Interviewer: The target is a bacterial PaaI family thioesterase: MYMVMQLPAIHPFGETIGLRIDEQGPGRSICSLEVAPGVHHNPHQVAHGAVLYALADTGMGIALYPTLDKGESCTTIEIKITYFRPAPAGIIRCETALLNRGRTIANLDSRLYLGDKLIAQANGNFAILKPRGQVVAAP

The starting minibinder has 86 residues: GSSSSSKEEQKMIRELIVAAMNGDEEALDALFKNPRGAATFQFYFQSQAPSVPDEIKKKRLKKVKEMDQSNKAVRNFIAYLEKQLQ

Modelled complex:
């Protein structure tokens, strides 16, 4: 069945925090977010580390989706993020690359920038989930 | 460009995605002429792909192949749909 409706939010969490998807390709993505103090700041008036984590996690999923075979899905297993510099204002850009696409586990790298300054780096492992043997039917 | 400009772009992209998912080919073309529109549409389409019938995927592929293939987003979506239809 065609979707003949007003869709709910396309990515509710990402839309809530102002996450933008600038580019997607197989094994690559670019996402960005403009720091808004009333939404993103921690008590020290810089972007909360969870915001940077959300950019990395989302960017990794977006980079991985085009590599999935029919019926496959993916989910985050773990992400290690290292924070190098605070982000009090400006546009945070998250550049993600797929480093290794195994049959059941993918490894991805995200680098987060303010302008040309690297402010954080993340490495993530994602599970690639196989179909459960169900016949995929049109809704 | 401030936050209000970004909110207007997000709203426009959402409206185009709704229309494109319902078969509006002009909306689909407009999405691929906006880099954020193309990327957001592809993410959403891919998240919904198990629910999209193969005949609809084939129709989308035919339309996207008519677009400007110097556009990397167009080439990426063609490759994705071909993989899904194997």
């Amino acid at each position: 069945m065609y979707m003949v409706m007003q869709l709910p939010a396309i990515h509710p969490f990402g839309e809530t925090i102002g996450l933008r998807i600038d580019e997607q390709g197989p094994g690559r993505s670019i996402c960005s977010l403009e720091v808004a103090p009333g939404v993103h700041h921690n008590p020290h008036q810089v972007a909360h580390g969870a915001v940077l984590y959300a950019l990395a996690d989302t960017g990794m999923g977006i980079a991985l989706y085009p590599t999935l075979d029919k019926g496959e899905s993916c989910t985050t297993i773990e992400i290690k993020i290292t924070y190098f510099r605070p982000a009090p204002a400006g546009i945070i850009r998250c550049e993600t690359a797929l480093l290794n696409r195994g049959r059941t586990i993918a490894n991805l790298d995200s680098r987060l920038y303010l302008g040309d300054k690297l402010i954080a780096q993340a490495n993530g492992n994602f599970a690639i989930l196989k179909p459960r043997g169900q016949v995929v039917a049109a809704p | 460009g401030s936050s209000s400009s970004s909110k207007e772009e997000q709203k426009m992209i959402r409206e185009l995605i709704v229309a494109a998912m319902n078969g509006d080919e002009e909306a689909l073309d407009a999405l691929f002429k906006n880099p954020r529109g193309a990327a957001t549409f592809q993410f959403y389409f891919q998240s919904q792909a198990p629910s999209v019938p193969d005949e609809i995927k084939k129709k989308r592929l035919k339309k996207v192949k008519e677009m400007d293939q110097s556009n990397k987003a167009v080439r990426n979506f063609i490759a994705y749909l071909e993989k899904q239809l194997q």

Where do they meet?

Designer: Binder helices cover target Ile10, Ile21, Tyr65 and Pro66, amid charged neighbours. All structures and binding effects here are computed, not measured. Residues are the binder's unless I say target.

Interviewer: Imagine a candidate with p.Pro50Asn and p.Gln84Asn. How does its affinity compare?

Designer: It is predicted higher, making this the incumbent, the design we build on. In helix 3, Asn50 hydrogen-bonds to the backbone of target Gly71 and Glu72, which proline's side chain cannot do. Position 84, in helix 5, trades a backbone bond with target Leu68 for contact with target Lys70. Either swap may contribute.

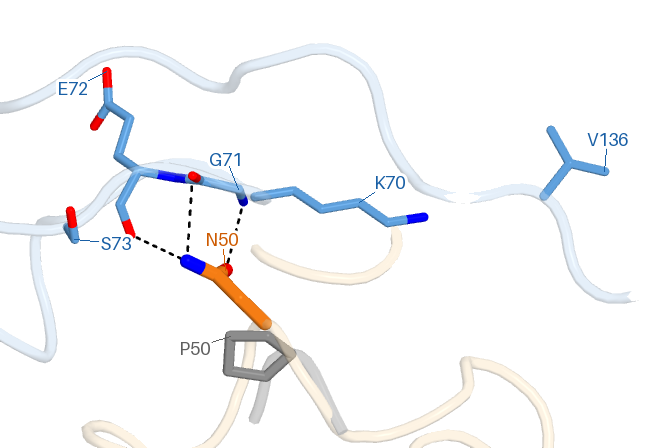
The p.Pro50Asn swap, old side chain gray and new orange, with target Lys70, Gly71 and Glu72 in blue. These views use one predicted model apiece and draw its polar contacts as dashes; the text goes by what most predictions agree on, which may be fewer bonds.

Interviewer: Following p.Arg36His, p.Phe43Ser and p.Lys83Trp, how does it bind?

Designer: Far worse, by prediction, with no reliable placement. Helix 3 gives up Arg36's salt bridge to target Asp22 and Phe43's fit among target His11, Ile21, Ile62 and Tyr65. Helix 5 gives up Lys83's bridge to target Asp69. Any could matter.

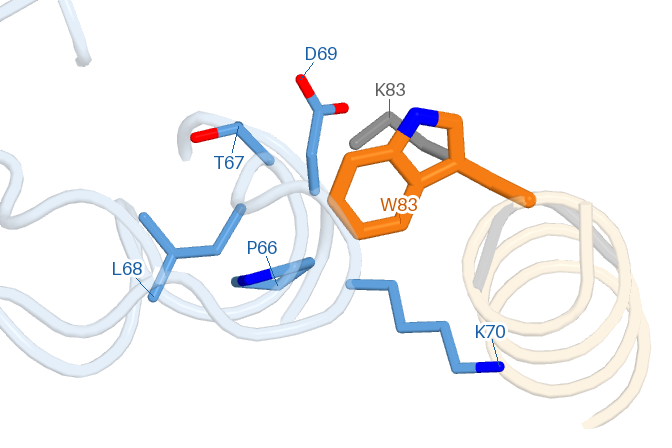
The p.Lys83Trp swap, overlaid on the earlier pose near target Thr67 and Asp69.

Interviewer: Is a candidate with p.Asp54Tyr and p.Asn76Met worse?

Designer: Yes, modelled binding is far worse, and the pose uncertain. Tyrosine lacks the charge pairing helix 4's Asp54 with target Lys70. Methionine cannot reproduce the hydrogen bond from helix 5's Asn76 to target Gln24's backbone.

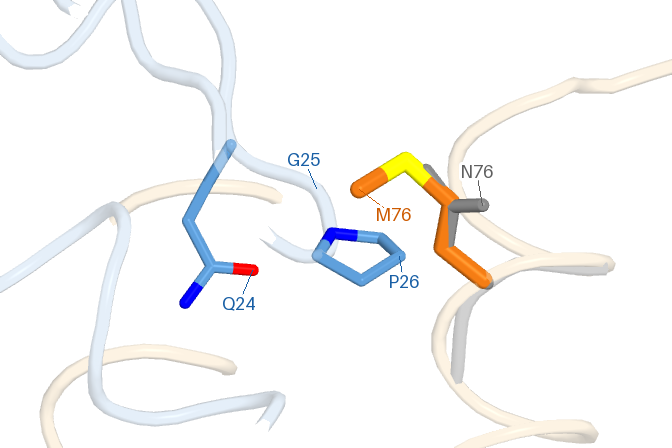
The p.Asn76Met swap, overlaid on the earlier pose near target Gln24.

Interviewer: Are p.Ser5Glu and p.Asn76Phe deleterious?

Designer: Severely, in the prediction, which finds no dependable pose. Ser5, in helix 1, has no lasting contact, so suspicion falls again on losing Asn76's hydrogen bond.

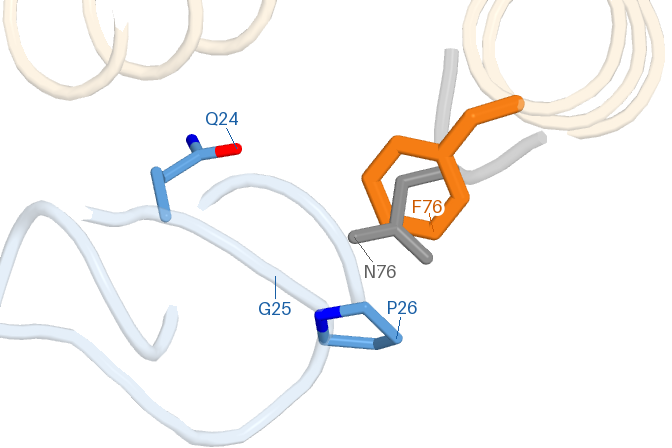
The p.Asn76Phe swap, overlaid on the earlier pose near target Gln24 and Pro26.

Interviewer: Do p.Gln10Lys, p.Thr40Trp and p.Val52Leu weaken or strengthen the grip?

Designer: They greatly weaken the predicted grip, leaving the placement unresolved. Gln10, in helix 1, normally bonds to target Leu19's backbone, while loop residue Val52 is peripheral. Thr40, in helix 3, grazes target Ile10 and Ile21, where tryptophan may not fit.

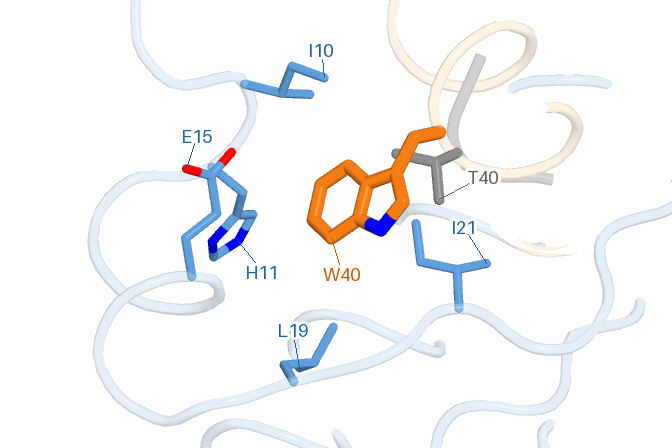
The p.Thr40Trp swap beside target Ile10 and Ile21.

Interviewer: Suppose only p.Asn22Lys and p.Thr40Ser differ. What happens to affinity?

Designer: It is expected to be comparable, so the incumbent stays. Position 22, in helix 1, loses a faint touch on target Met3, and Ser40 still brushes target Ile21. Little contact changes.

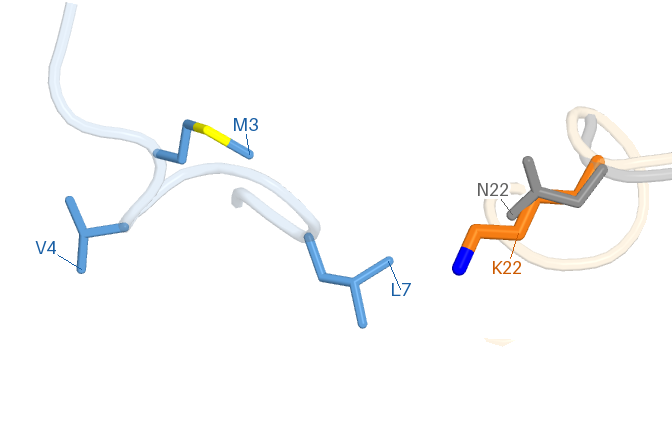
The p.Asn22Lys swap beside target Met3 and Val4.

Interviewer: How does binding compare after p.Ser2Gln and p.Gln42His?

Designer: It is computed to be far worse. Position 2, in the N-terminal loop, remains unengaged, while helix 3's His42 increases contact with target Gln24. That hardly explains the drop, though Gln46, Ser47 and Asn50 lose contacts, suggesting a disturbed helix.

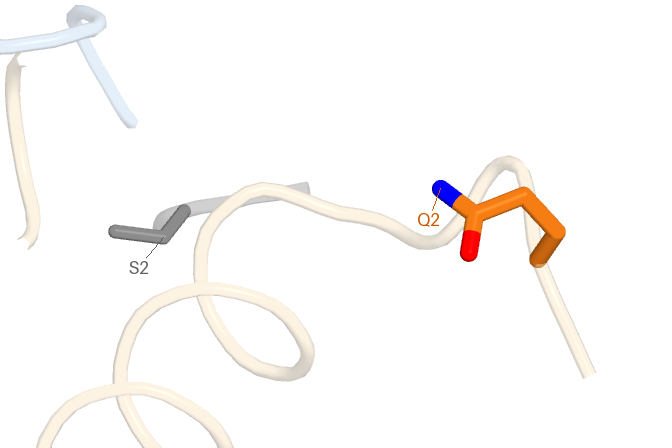
The p.Ser2Gln swap, old binder overlaid on the new pose, with no target residue nearby.

Interviewer: Is binding worse with p.Asn50Asp, p.Asp54Glu and p.Asn84Gln?

Designer: Yes, far worse as modelled. Aspartate lacks asparagine's hydrogen-bond donor, and position 50's bonds to the target backbone vanish. Glu54 keeps its charge yet loses target Lys70, which Gln84 only skims. Similar side chains are apparently not interchangeable here.

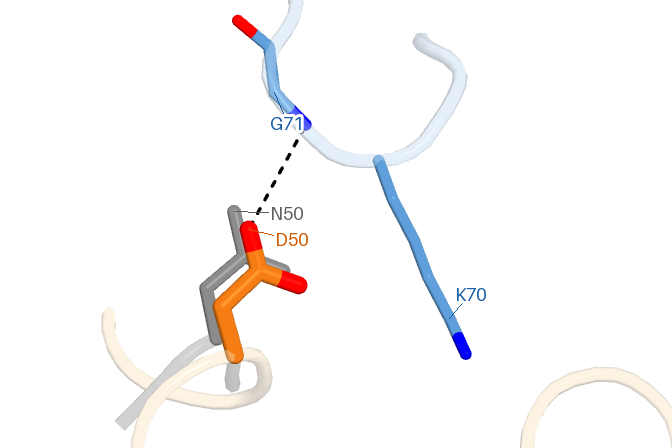
The p.Asn50Asp swap near target Lys70 and Gly71, old binder overlaid on the new pose.

Interviewer: Do p.Gly1Trp and p.Asn50His harm binding?

Designer: Yes, the predicted harm is large, with no trustworthy pose. Terminal Gly1 has no stable contact to lose. Histidine may miss Asn50's hydrogen bonds, though tryptophan's bulk could also interfere.

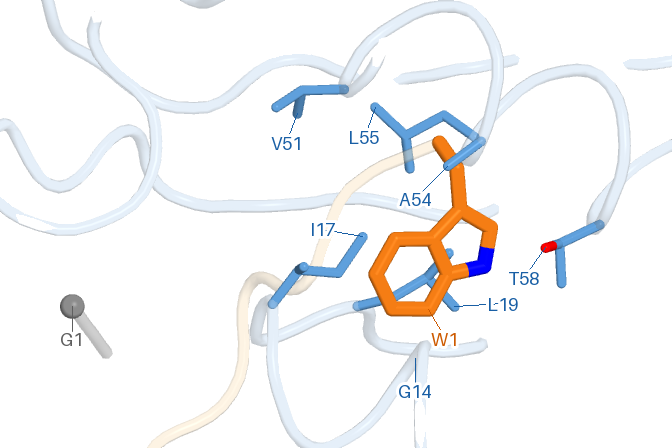
The p.Gly1Trp swap, overlaid on the earlier pose near target Ile17 and Leu19.

Interviewer: Do p.Gly1Phe, p.Thr40Leu and p.Gln46Tyr loosen or tighten the grip?

Designer: They loosen the modelled grip. Phe1 finds no partner, though Leu40 meets target Ile10. In helix 3, Tyr46 retains contact with target Tyr65 and Pro66 but loses glutamine's hydrogen bond to target Gln24. Gln10's bond also goes, and added packing seemingly fails to compensate.

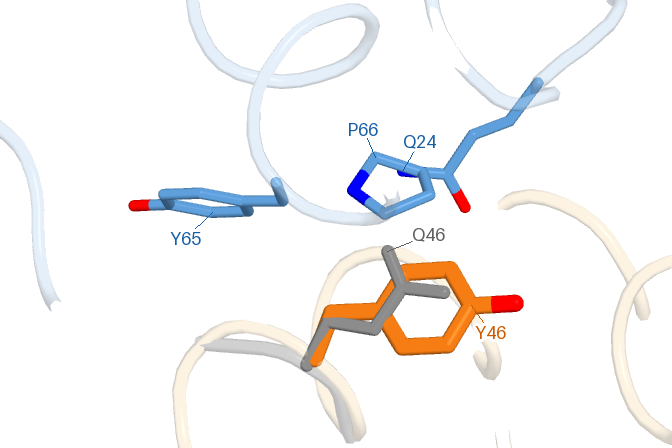
The p.Gln46Tyr swap beside target Gln24, Tyr65 and Pro66.

Interviewer: Imagine p.Ser2Ile, p.Ser6Val and p.Asn22Gln together. How does affinity compare?

Designer: It is predicted far higher, and this candidate becomes the incumbent. Unlike serine, Ile2 nestles against target Ile17, Gly18 and Val39. In helix 1, Val6 rests more fully on target Arg20, which gains a salt bridge from binder Glu9. Gln22 merely grazes target Met5. Burying nonpolar surface plausibly helps, although no swap is isolated.

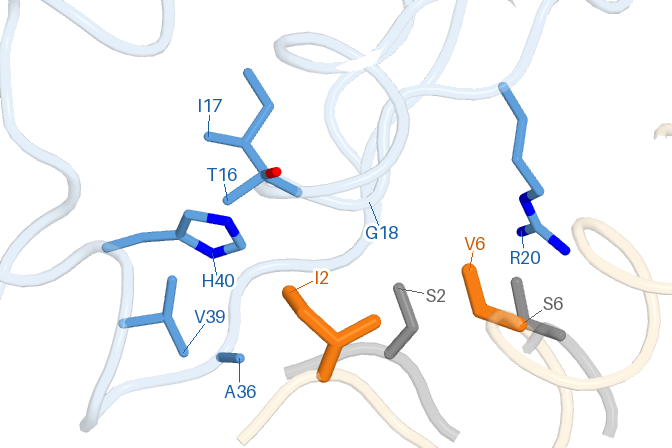
The p.Ser2Ile and p.Ser6Val swaps beside target Ile17, Arg20 and Val39.

Interviewer: How does it bind following p.Phe43Leu, p.Val52Tyr and p.Ile56Val?

Designer: Far worse, the prediction says. Leu43 holds none of phenylalanine's contacts, the binder shifts, and Ile2 and Val6 lose packing. Position 52 and helix 4's position 56 lack lasting contacts either way, so the missing ring is the likeliest cause.

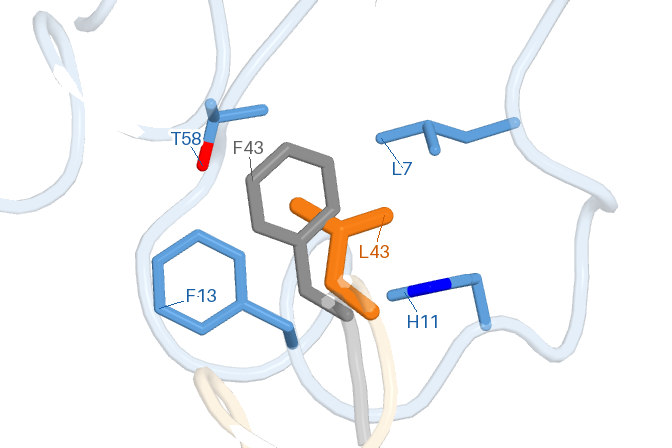
The p.Phe43Leu swap near target His11 and Phe13, old binder overlaid on the new pose.

Interviewer: Is a candidate with p.Tyr44Trp and p.Asn50Lys worse?

Designer: Yes, expected binding is much poorer. In helix 3, position 44 moves from target Ile10 to target Leu7 and Pro8. Lys50 forfeits the bonds to target Gly71 and Glu72, again suggesting asparagine suits that spot.

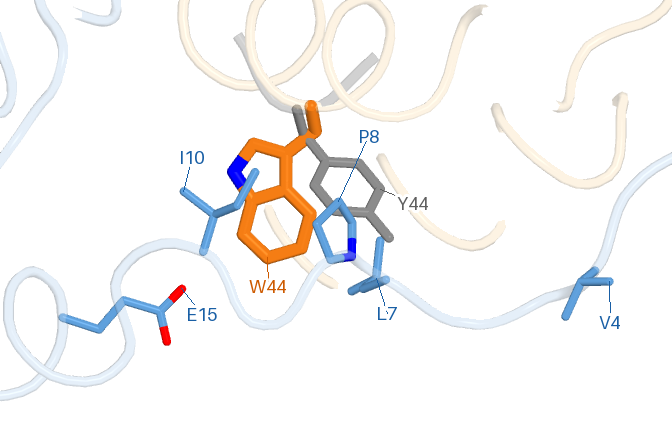
The p.Tyr44Trp swap beside target Leu7, Pro8 and Ile10.

Interviewer: Are p.Gln10Met and p.Gln42Tyr deleterious?

Designer: Yes, strongly so as computed. Both add packing, Met10 on target Gly18 and Leu19, Tyr42 on target Gln24 and Pro66. But Gln10's bond to target Leu19 disappears, as does Asn50's to target Glu72, and Ser47 and Tyr80 lose contacts. Those losses probably outweigh the gains.

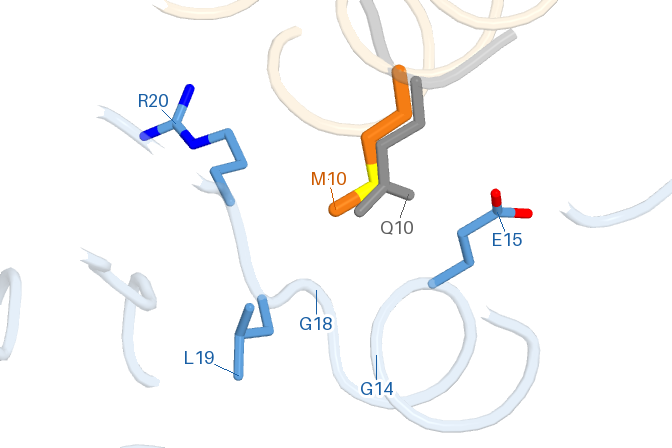
The p.Gln10Met swap beside target Glu15, Gly18 and Leu19.

Interviewer: Do p.Gly1Ser, p.Gln42Met and p.Asn84Met weaken or strengthen the grip?

Designer: Neither, by prediction, so the incumbent stays. Ser1 remains marginal. Met42 settles against target Gln24, and Met84 against target Asp69 and Lys70, perhaps offsetting the loss of Asn76's hydrogen bond and Lys83's salt bridge.

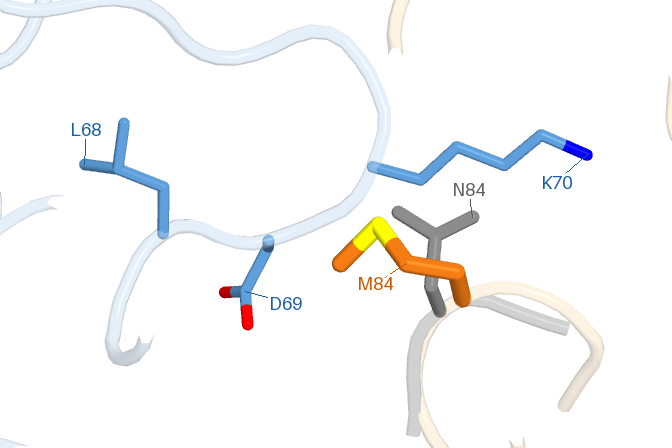
The p.Asn84Met swap beside target Asp69 and Lys70.

Interviewer: Picture p.Ile2Ser with p.Arg36Asn. How does affinity compare?

Designer: Modelled affinity is far lower. Ser2 abandons the patch at target Ile17 and Val39, while neutral Asn36 loses the salt bridge to target Asp22. Their shares cannot be separated.

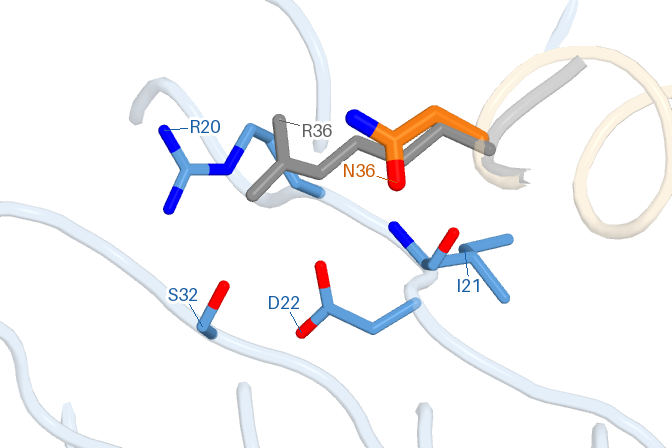
The p.Arg36Asn swap beside target Arg20 and Asp22.

Interviewer: Which design is best overall?

Designer: The one carrying p.Ser2Ile, p.Ser6Val, p.Asn22Gln, p.Pro50Asn and p.Gln84Asn. Its interface is confidently modelled, and its predicted binding far exceeds the start's: GISSSVKEEQKMIRELIVAAMQGDEEALDALFKNPRGAATFQFYFQSQANSVPDEIKKKRLKKVKEMDQSNKAVRNFIAYLEKNLQ

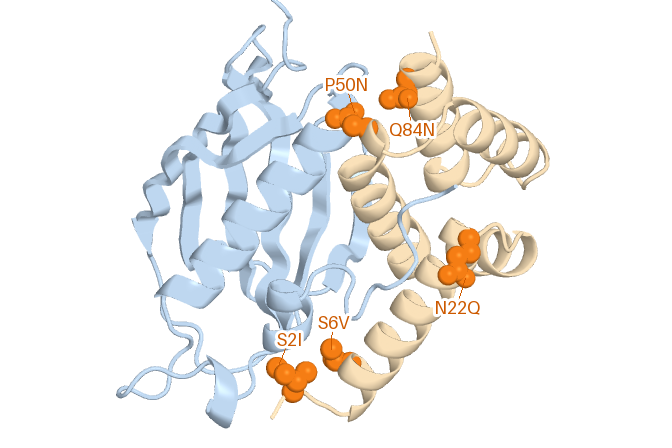
The final complex, target pale blue and binder pale orange, with changed side chains as orange spheres.

Interviewer: What does this target want from a binder?

Designer: The predictions favor an aromatic anchor, Phe43, among target His11, Ile21, Ile62 and Tyr65, plus branched nonpolar side chains at 2 and 6. They favor hydrogen-bonding amides: Gln10, Asn50 and Asn76 for the target's backbone, and Gln46 for target Gln24. Glu9, Arg14, Arg36, Asp54 and Lys83 supply charges matching target Arg20, Glu15, Asp22, Lys70 and Asp69, respectively.

Because swaps come in groups, these preferences are inferences. Positions 22 and 84 look tolerant, and 42 accepts flexible methionine. The predictions argue against rings at 42, extra bulk at 40, shrinking Phe43, replacing Asn50, and exchanging hydrogen-bonded amides for larger greasy side chains.